# A nanobody against a bacterial DUF2442 domain protein

Target, a DUF2442 domain-containing protein: MTNLGQLVKVASVEPLTGFNVRVVFQDGTVKQLDLSSYLRGPIFRSIREDIETFRALTVENGVITWSNGADIDPDVLYYGLTPAWMEQAEEAGIASERQ

Starting nanobody: QVQLQESGGGLVQAGGSLRLSCAGSGRLSDSYALAWFRQAPGKEREFVSSINGRDGSTVYRDSVKGRFTIARDNAANAVYLQMNSLKPEDTAVYYCAAFDFDLLRLYWGQGTQVTVSS

Modelled complex:
Amino acid sequence: MTNLGQLVKVASVEPLTGFNVRVVFQDGTVKQLDLSSYLRGPIFRSIREDIETFRALTVENGVITWSNGADIDPDVLYYGLTPAWMEQAEEAGIASERQ
Amino acid sequence: QVQLQESGGGLVQAGGSLRLSCAGSGRLSDSYALAWFRQAPGKEREFVSSINGRDGSTVYRDSVKGRFTIARDNAANAVYLQMNSLKPEDTAVYYCAAFDFDLLRLYWGQGTQVTVSS
Repeated sequence: MTNLGQLVKVASVEPLTGFNVRVVFQDGTVKQLDLSSYLRGPIFRSIREDIETFRALTVENGVITWSNGADIDPDVLYYGLTPAWMEQAEEAGIASERQ
Repeated sequence: QVQLQESGGGLVQAGGSLRLSCAGSGRLSDSYALAWFRQAPGKEREFVSSINGRDGSTVYRDSVKGRFTIARDNAANAVYLQMNSLKPEDTAVYYCAAFDFDLLRLYWGQGTQVTVSS
């Protein structure tokens, strides 16, 4: 399998209050993000239930990672794809029902 | 474990139409959102359209709304992007993507070139 897209990489991540982080991407882009809505899947359970486990995140090979092996694809954060964005588009009218 | 393959790109005159196809290997189940992105030379990759795998609801970037239609064919394990009234600014490599909500993983296809000439 060949992937033609740019590999988006995280340069650094800093935990802030709660589940907020400051993420610096390799291209210099800086984003402050609330990760709480991302931590929904079973592999993230221990992370969302224990703030100290959450705060122990690292960057490994350009990817935000926790010790249990959970990680977040940098593309998801960089392009602003969230579970809420995809799920709420239909509810909030982001689908642009204006015609 | 999703592998995506785009097709249908090419050269078309302004005002014309193209239909992009994205075939998936593995399961494009109801738990995935399926999307099209595009990247023009020298620009960042941008969202174009998505379809929710659970309920079929769709989202469109404002600049393509009313001209592009995303559709899913579960029998063919595929997603399509019908592009009408094409403009030169639609010229880009178009990427199919699948988003796994549980793993926070985004799976990309290889891209297909769309070139709109005036």

The site combines a hydrophobic patch (target Y38, F44, I72, V76), nearby acidic residues (D71, D73, D75) and a stretch running from Y79 to M86. The nanobody starts with CDR3 across the patch and the acids, and its framework against target Y79, L81 and W85.

All structures and outcomes here come from computer prediction, with nothing measured in an assay. Residues are numbered sequentially along each chain, without an antibody numbering scheme. Substitutions are always in the binder, and each trial is compared with the template, the best design so far.

## CDR3 and the acidic residues

Trial 1, N52D/L103R/R105K, performs about level with the starting design in silico and is not kept. Binder K105 forms salt bridges with target D71 and D73, where arginine reached only D71, while positions 52 and 103 stay marginal. The pose shifts and binder R45 leaves target Y79, which may offset the added charge pairing.

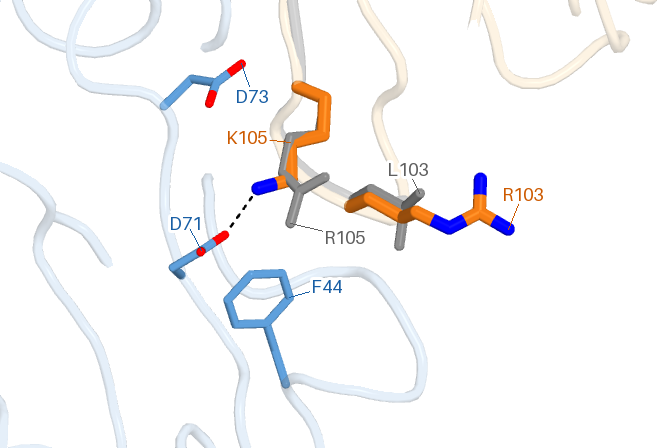
R105K and L103R near target F44, D71 and D73, with old side chains in gray, new ones in orange and target residues in blue. These views use one predicted model apiece and draw its polar contacts as dashes; the description keeps to bonds found in a majority of the models.

In trial 2, S57R/D102L/R105N underperforms badly in silico. The model cannot place this variant reliably. Binder S57 and D102 contributed little contact, so losing the positive charge that paired with target D71 is a plausible cause, though not an isolated one.

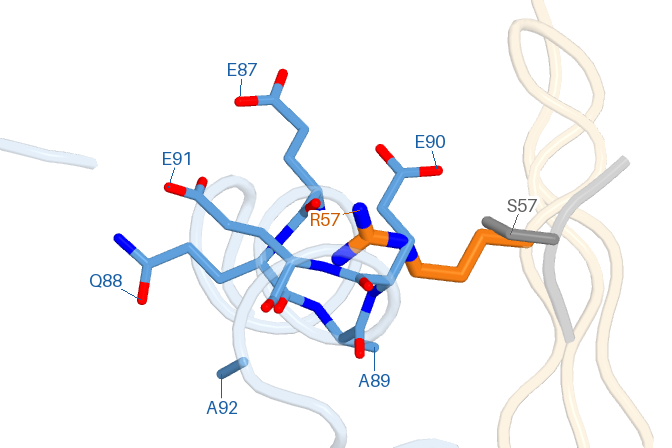
S57R laid onto the template's pose, near target E87 to A92.

Trial 3, L106G, is computed to be strongly unfavorable, and no dependable pose emerges. Binder L106 rested against target L81 and hydrogen bonded to D73 through its backbone. Glycine removes the hydrophobic side chain and probably loosens that backbone too.

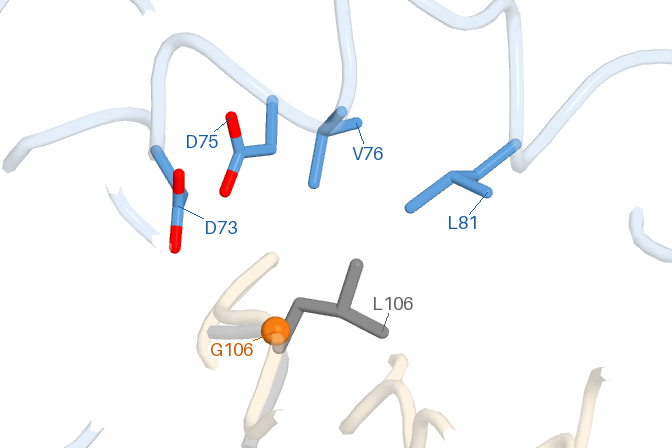
L106G beside target D73, D75, V76 and L81.

## Around target W85 and M86

S50A, in trial 4, outperforms the template in silico and replaces it. The serine only grazed target M86, whereas alanine packs against W85, and binder N52 now settles onto M86. A small nonpolar side chain probably suits this surface better than a hydroxyl that needs a partner.

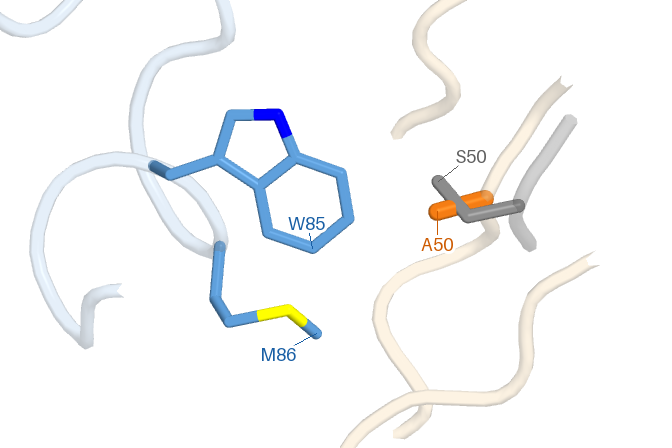
S50A next to target W85 and M86.

Trial 5, N52D/F99I/R105K, is computed to be favorable and becomes the template. In a shifted pose, binder I99 touches target L81 and W85, where phenylalanine touched V76 and L81. Binder K105 pairs with both target D71 and D73, while D52 gives up the asparagine's hydrogen bond to the M86 backbone. N52D and R105K also appeared in trial 1 without net gain, which points toward F99I, but the accompanying residues differ too much to be sure.

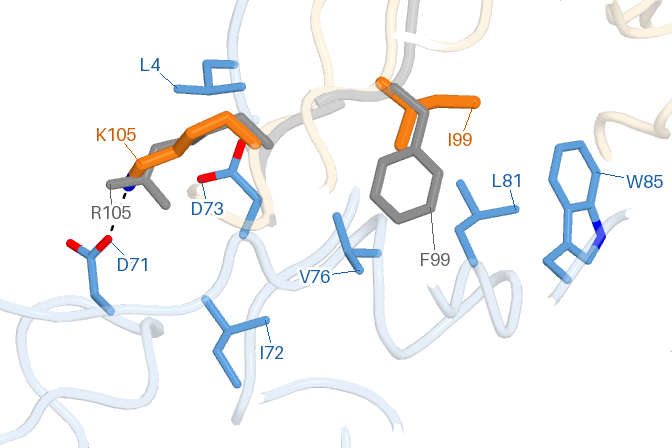
R105K and F99I among target D71, D73, V76, L81 and W85.

## The hydrophobic patch and the flanks of CDR2

Trial 6, S31Q/L104G/K105N, underperforms by a wide margin in silico. Its placement is uncertain. Binder S31 had no stable contact, but L104 filled the patch of target Y38, F44, I72 and V76, and K105 paired with the aspartates. Removing both the hydrophobic anchor and the charge likely leaves too little to hold CDR3.

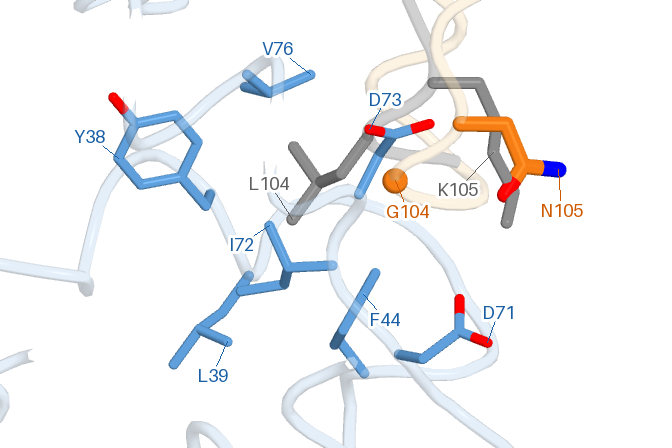
L104G and K105N near target Y38, F44, D71, I72, D73 and V76.

With S57D in trial 7, the computed outcome is essentially unchanged, and the template stays. Serine and aspartate both merely brush target M86, consistent with a peripheral position.

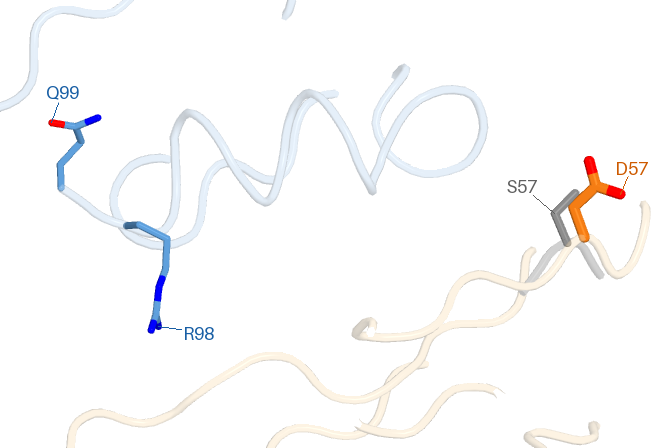
S57D near target R98 and Q99.

Trial 8, D52W/L103T/L106P, is computed to be highly unfavorable, with no trustworthy pose. Binder D52 and L103 were at the fringe, while L106 lay against target D75 and L81. Proline has no backbone NH and restricts the chain, so it may disrupt the hydrogen bond to target D73. The bulky tryptophan could also contribute.

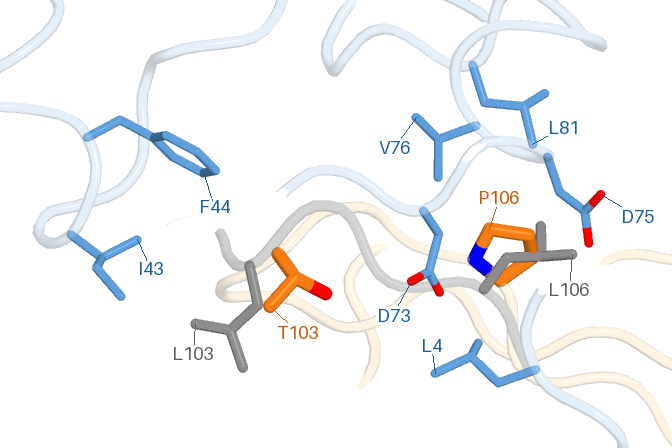
L106P and L103T laid onto the template's pose, near target F44, D73, D75 and L81.

In trial 9, T58R/I99T/L104I heavily underperforms the template in silico. Binder I104 keeps the leucine's partners, but R58 loses the threonine's hydrogen bond to the target E97 backbone, and T99 trades target L81 and W85 for V76. As the pose shifts, binder F47 and A50 also leave target W85, so weakened packing around that ring is one possible explanation.

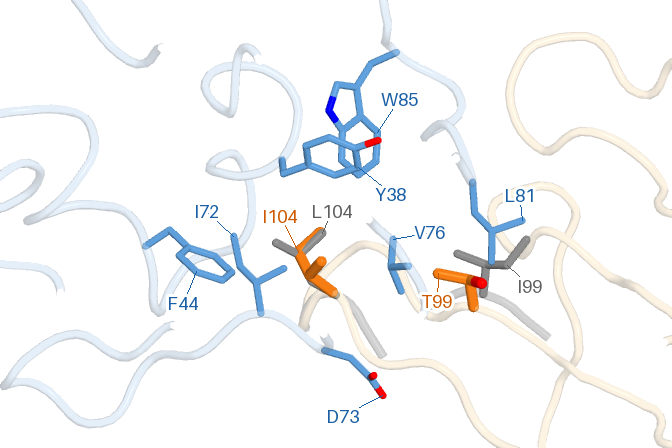
L104I and I99T with target Y38, F44, I72, V76, L81 and W85.

G56E/L104Y, in trial 10, is computed to be very unfavorable. Binder E56 finds no lasting partner. The tyrosine retains the leucine's contacts, reaches target P83 and hydrogen bonds to the S37 backbone, but the pose moves and binder K105 stops packing on target D73. The added contacts do not explain the decline; the ring may be too large for the original fit.

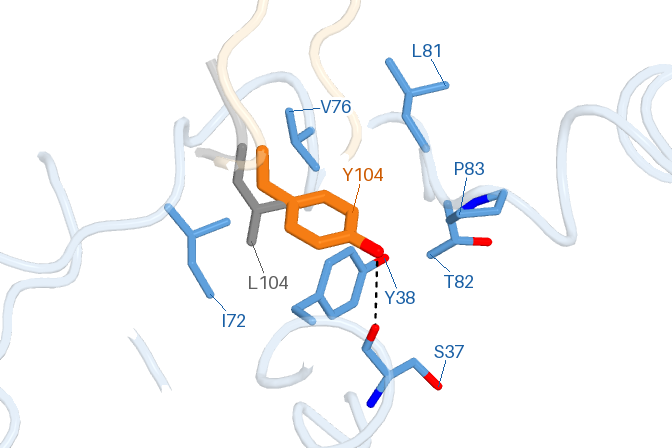
L104Y among target S37, Y38, I72, V76 and P83.

Trial 11, T58I/I99T/L104I, underperforms sharply in silico. The hydrogen bond from binder position 58 to target E97 disappears, T99 only skims target V76 and L81, and binder K105 loses its salt bridge to target D73. Binder I104 again preserves the patch contacts. Like trial 9, this cannot separate the loss of T58 from a polar residue at 99 or a differently branched one at 104.

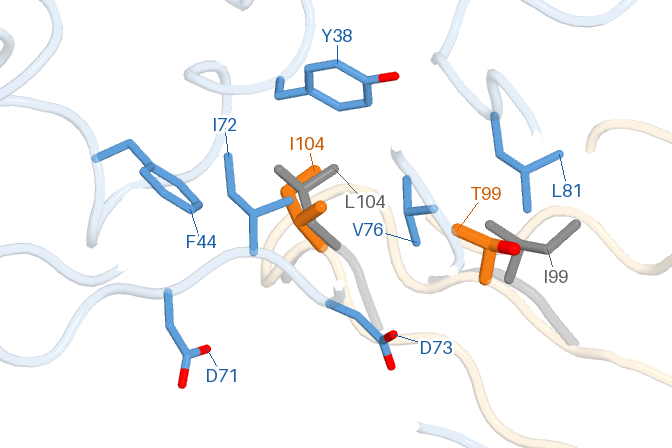
L104I and I99T near target Y38, F44, I72, D73, V76 and L81.

## Along target Y79 to I94

Trial 12, I51Y/V59M, outperforms the template in silico, and both substitutions are carried forward. Binder V59 touched target M86 and A89, and the longer, flexible methionine extends to W85 and I94 as well. Position 51 stays marginal, while the shifted pose lets binder R54 hydrogen bond to the target P83 backbone. Wider hydrophobic coverage by M59 is the likelier source of the gain, although it is not tested alone.

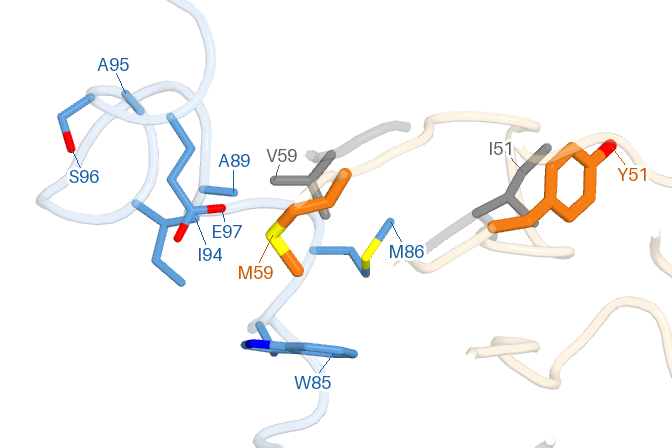
V59M and I51Y near target W85, M86, A89 and I94.

L106Y, in trial 13, is computed to be strongly unfavorable. Tyrosine keeps the leucine's contacts with target D73 and D75, adds V76 and Y79, and hydrogen bonds to the G80 backbone. However, the binder moves, its A50 and D52 leave target M86, and its R54 loses target P83. The ring seems to gain local contact at the expense of CDR2.

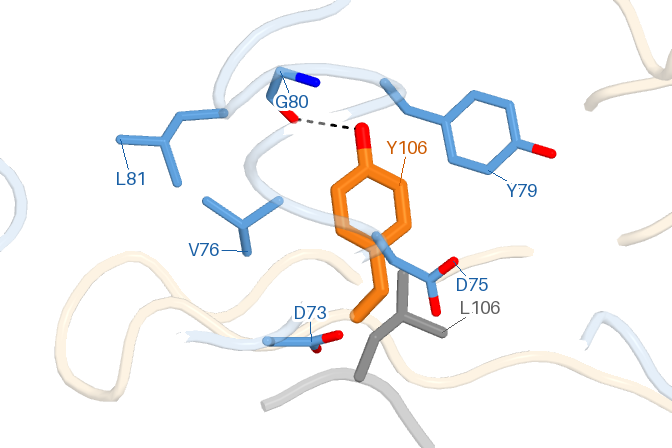
L106Y against target D73, D75, V76, Y79 and G80.

In trial 14, D52I/F101I underperforms severely in silico. Binder F101 lay on target T82 and P83, and isoleucine holds no contact there. Position 52 moves from target M86 to W85 in a shifted pose that pulls binder F47 off that tryptophan. Aromatic rings pack well against proline, so losing F101 may be the larger cost.

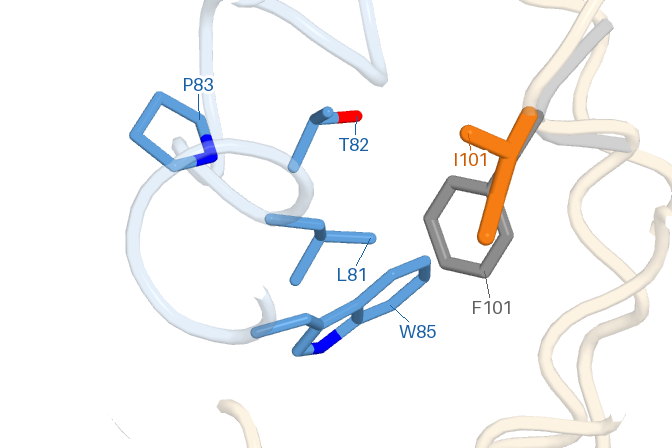
F101I near target L81, T82, P83 and W85.

## The CDR3 tip and its neighbors

Trial 15, F101P/L103I/L104F, is computed to be highly unfavorable, and the model settles on no reliable arrangement. The substitutions remove the binder's ring from target T82 and P83 and enlarge the residue in the hydrophobic patch. Either could be responsible, as could proline reshaping the loop.

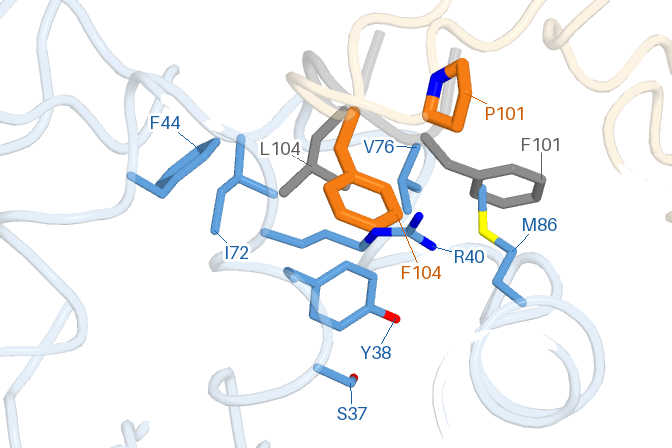
L104F and F101P near target Y38, F44, I72, V76 and M86.

L104Y/L106R falls far behind in trial 16, underperforming the template in silico. No credible pose is obtained. Both binder leucines, which hydrogen bonded to target D73 through their backbones, give way to larger, more polar residues. Any attraction between the arginine and target D75 apparently cannot compensate.

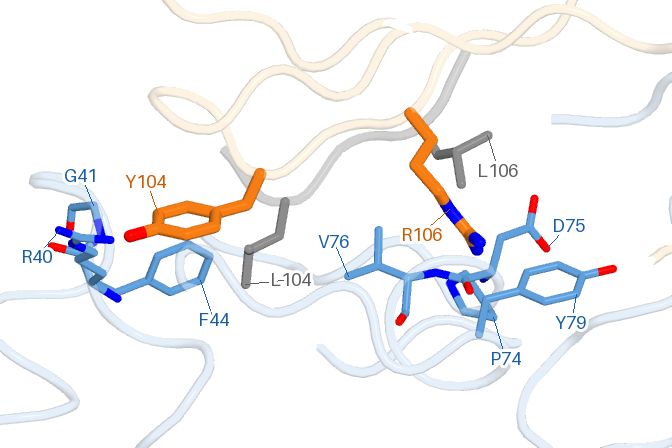
L104Y and L106R laid onto the template's pose, near target F44, D75, V76 and Y79.

Trial 17, D52S/R54K/K105R, is computed to be favorable and becomes the template. Binder K54 forms a salt bridge with target E87, replacing the arginine's hydrogen bond to the P83 backbone. Binder S52 stays on target M86 without the aspartate's negative charge, and R105 keeps target D71 but gives up D73. Better charge matching near target E87 may explain the gain, which evidently does not require a salt bridge to D73.

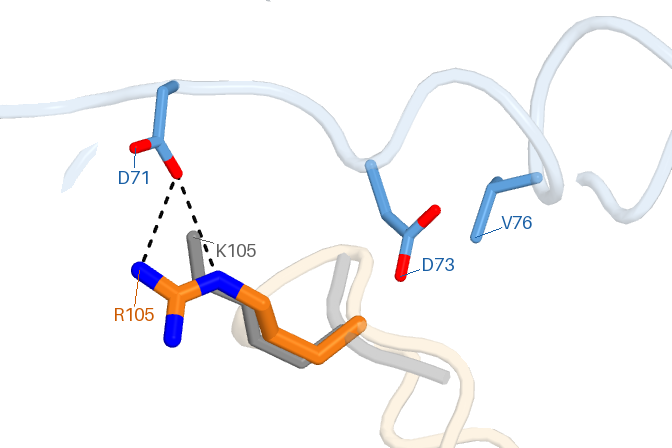
K105R beside target D71, D73 and V76.

In trial 18, L104R underperforms by a large margin in silico. Arginine hydrogen bonds to the backbone of target Y38 and R40 and still touches Y38, F44 and I72, but loses the leucine's contacts with V76 and P83. Binder D102 also leaves target P42. Placing a charge in this hydrophobic patch probably costs more than the hydrogen bonds return.

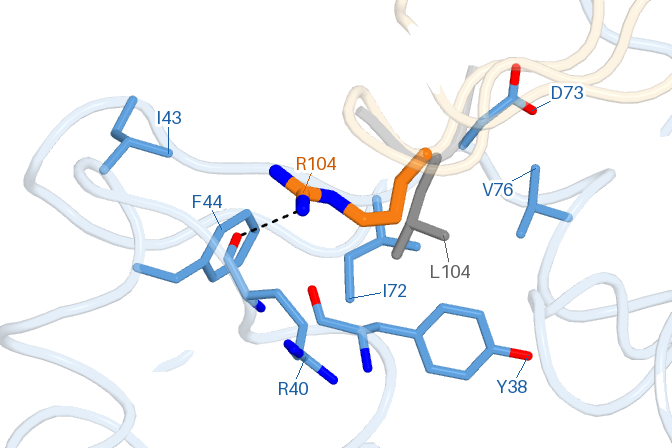
L104R among target Y38, R40, F44, I72 and V76.

Trial 19, S57R/D102S/L103T, is computed to be very unfavorable. Binder D102 packed against target G41 and P42, whereas serine barely reaches that region, and positions 57 and 103 remain peripheral. The pose shifts and binder L104 loses target V76. D102 may help position the loop tip, but S57R, also present in trial 2, cannot be excluded as a cause.

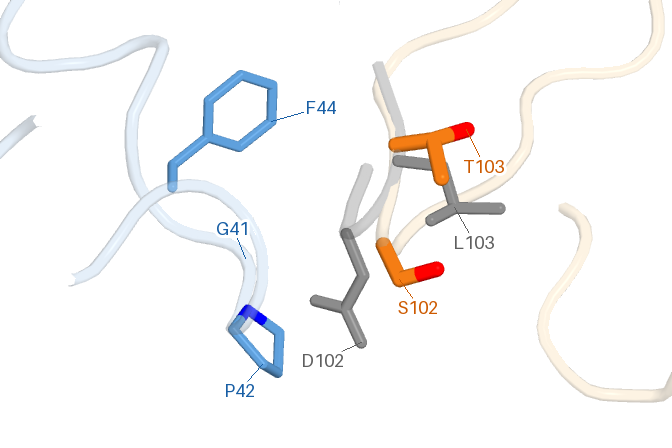
D102S and L103T near target G41, P42 and F44.

## What this target wants

The best design comes from trial 17. It carries S50A/I51Y/N52S/R54K/V59M/F99I relative to the start, which it far outperforms in silico, and its interface is predicted with confidence.

Final nanobody: QVQLQESGGGLVQAGGSLRLSCAGSGRLSDSYALAWFRQAPGKEREFVSAYSGKDGSTMYRDSVKGRFTIARDNAANAVYLQMNSLKPEDTAVYYCAAIDFDLLRLYWGQGTQVTVSS

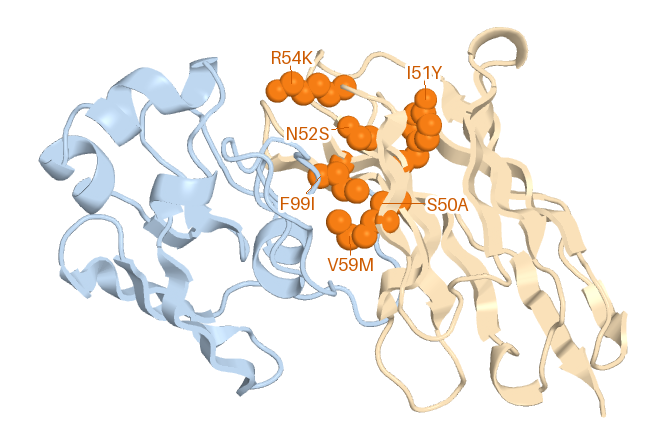
The final complex, with the target in pale blue, the binder in pale orange and side chains that differ from the start as orange spheres.

The predictions favor leucine at binder positions 104 and 106, the first filling the target's Y38/F44/I72/V76 patch and both hydrogen bonding to D73 through the backbone. Between them, they favor arginine or lysine facing target D71. Binder F101 on target P83, a hydrophobic residue at 99 against target L81, and D102 by target P42 complete the preferred CDR3, though these are only tested in combinations.

In CDR2, the predictions favor alanine at 50 and, less certainly, methionine at 59 over target W85 and M86, with serine at 52 and lysine at 54 toward target E87. Binder F37, F47 and W108, never varied, supply framework packing on target Y79 and W85.

The predictions argue against glycine, proline, aromatic or charged replacements for the two leucines, and against removing the positive charge at 105 or the ring at 101. Extra contacts from a larger side chain are a poor guide when they displace the rest of the interface.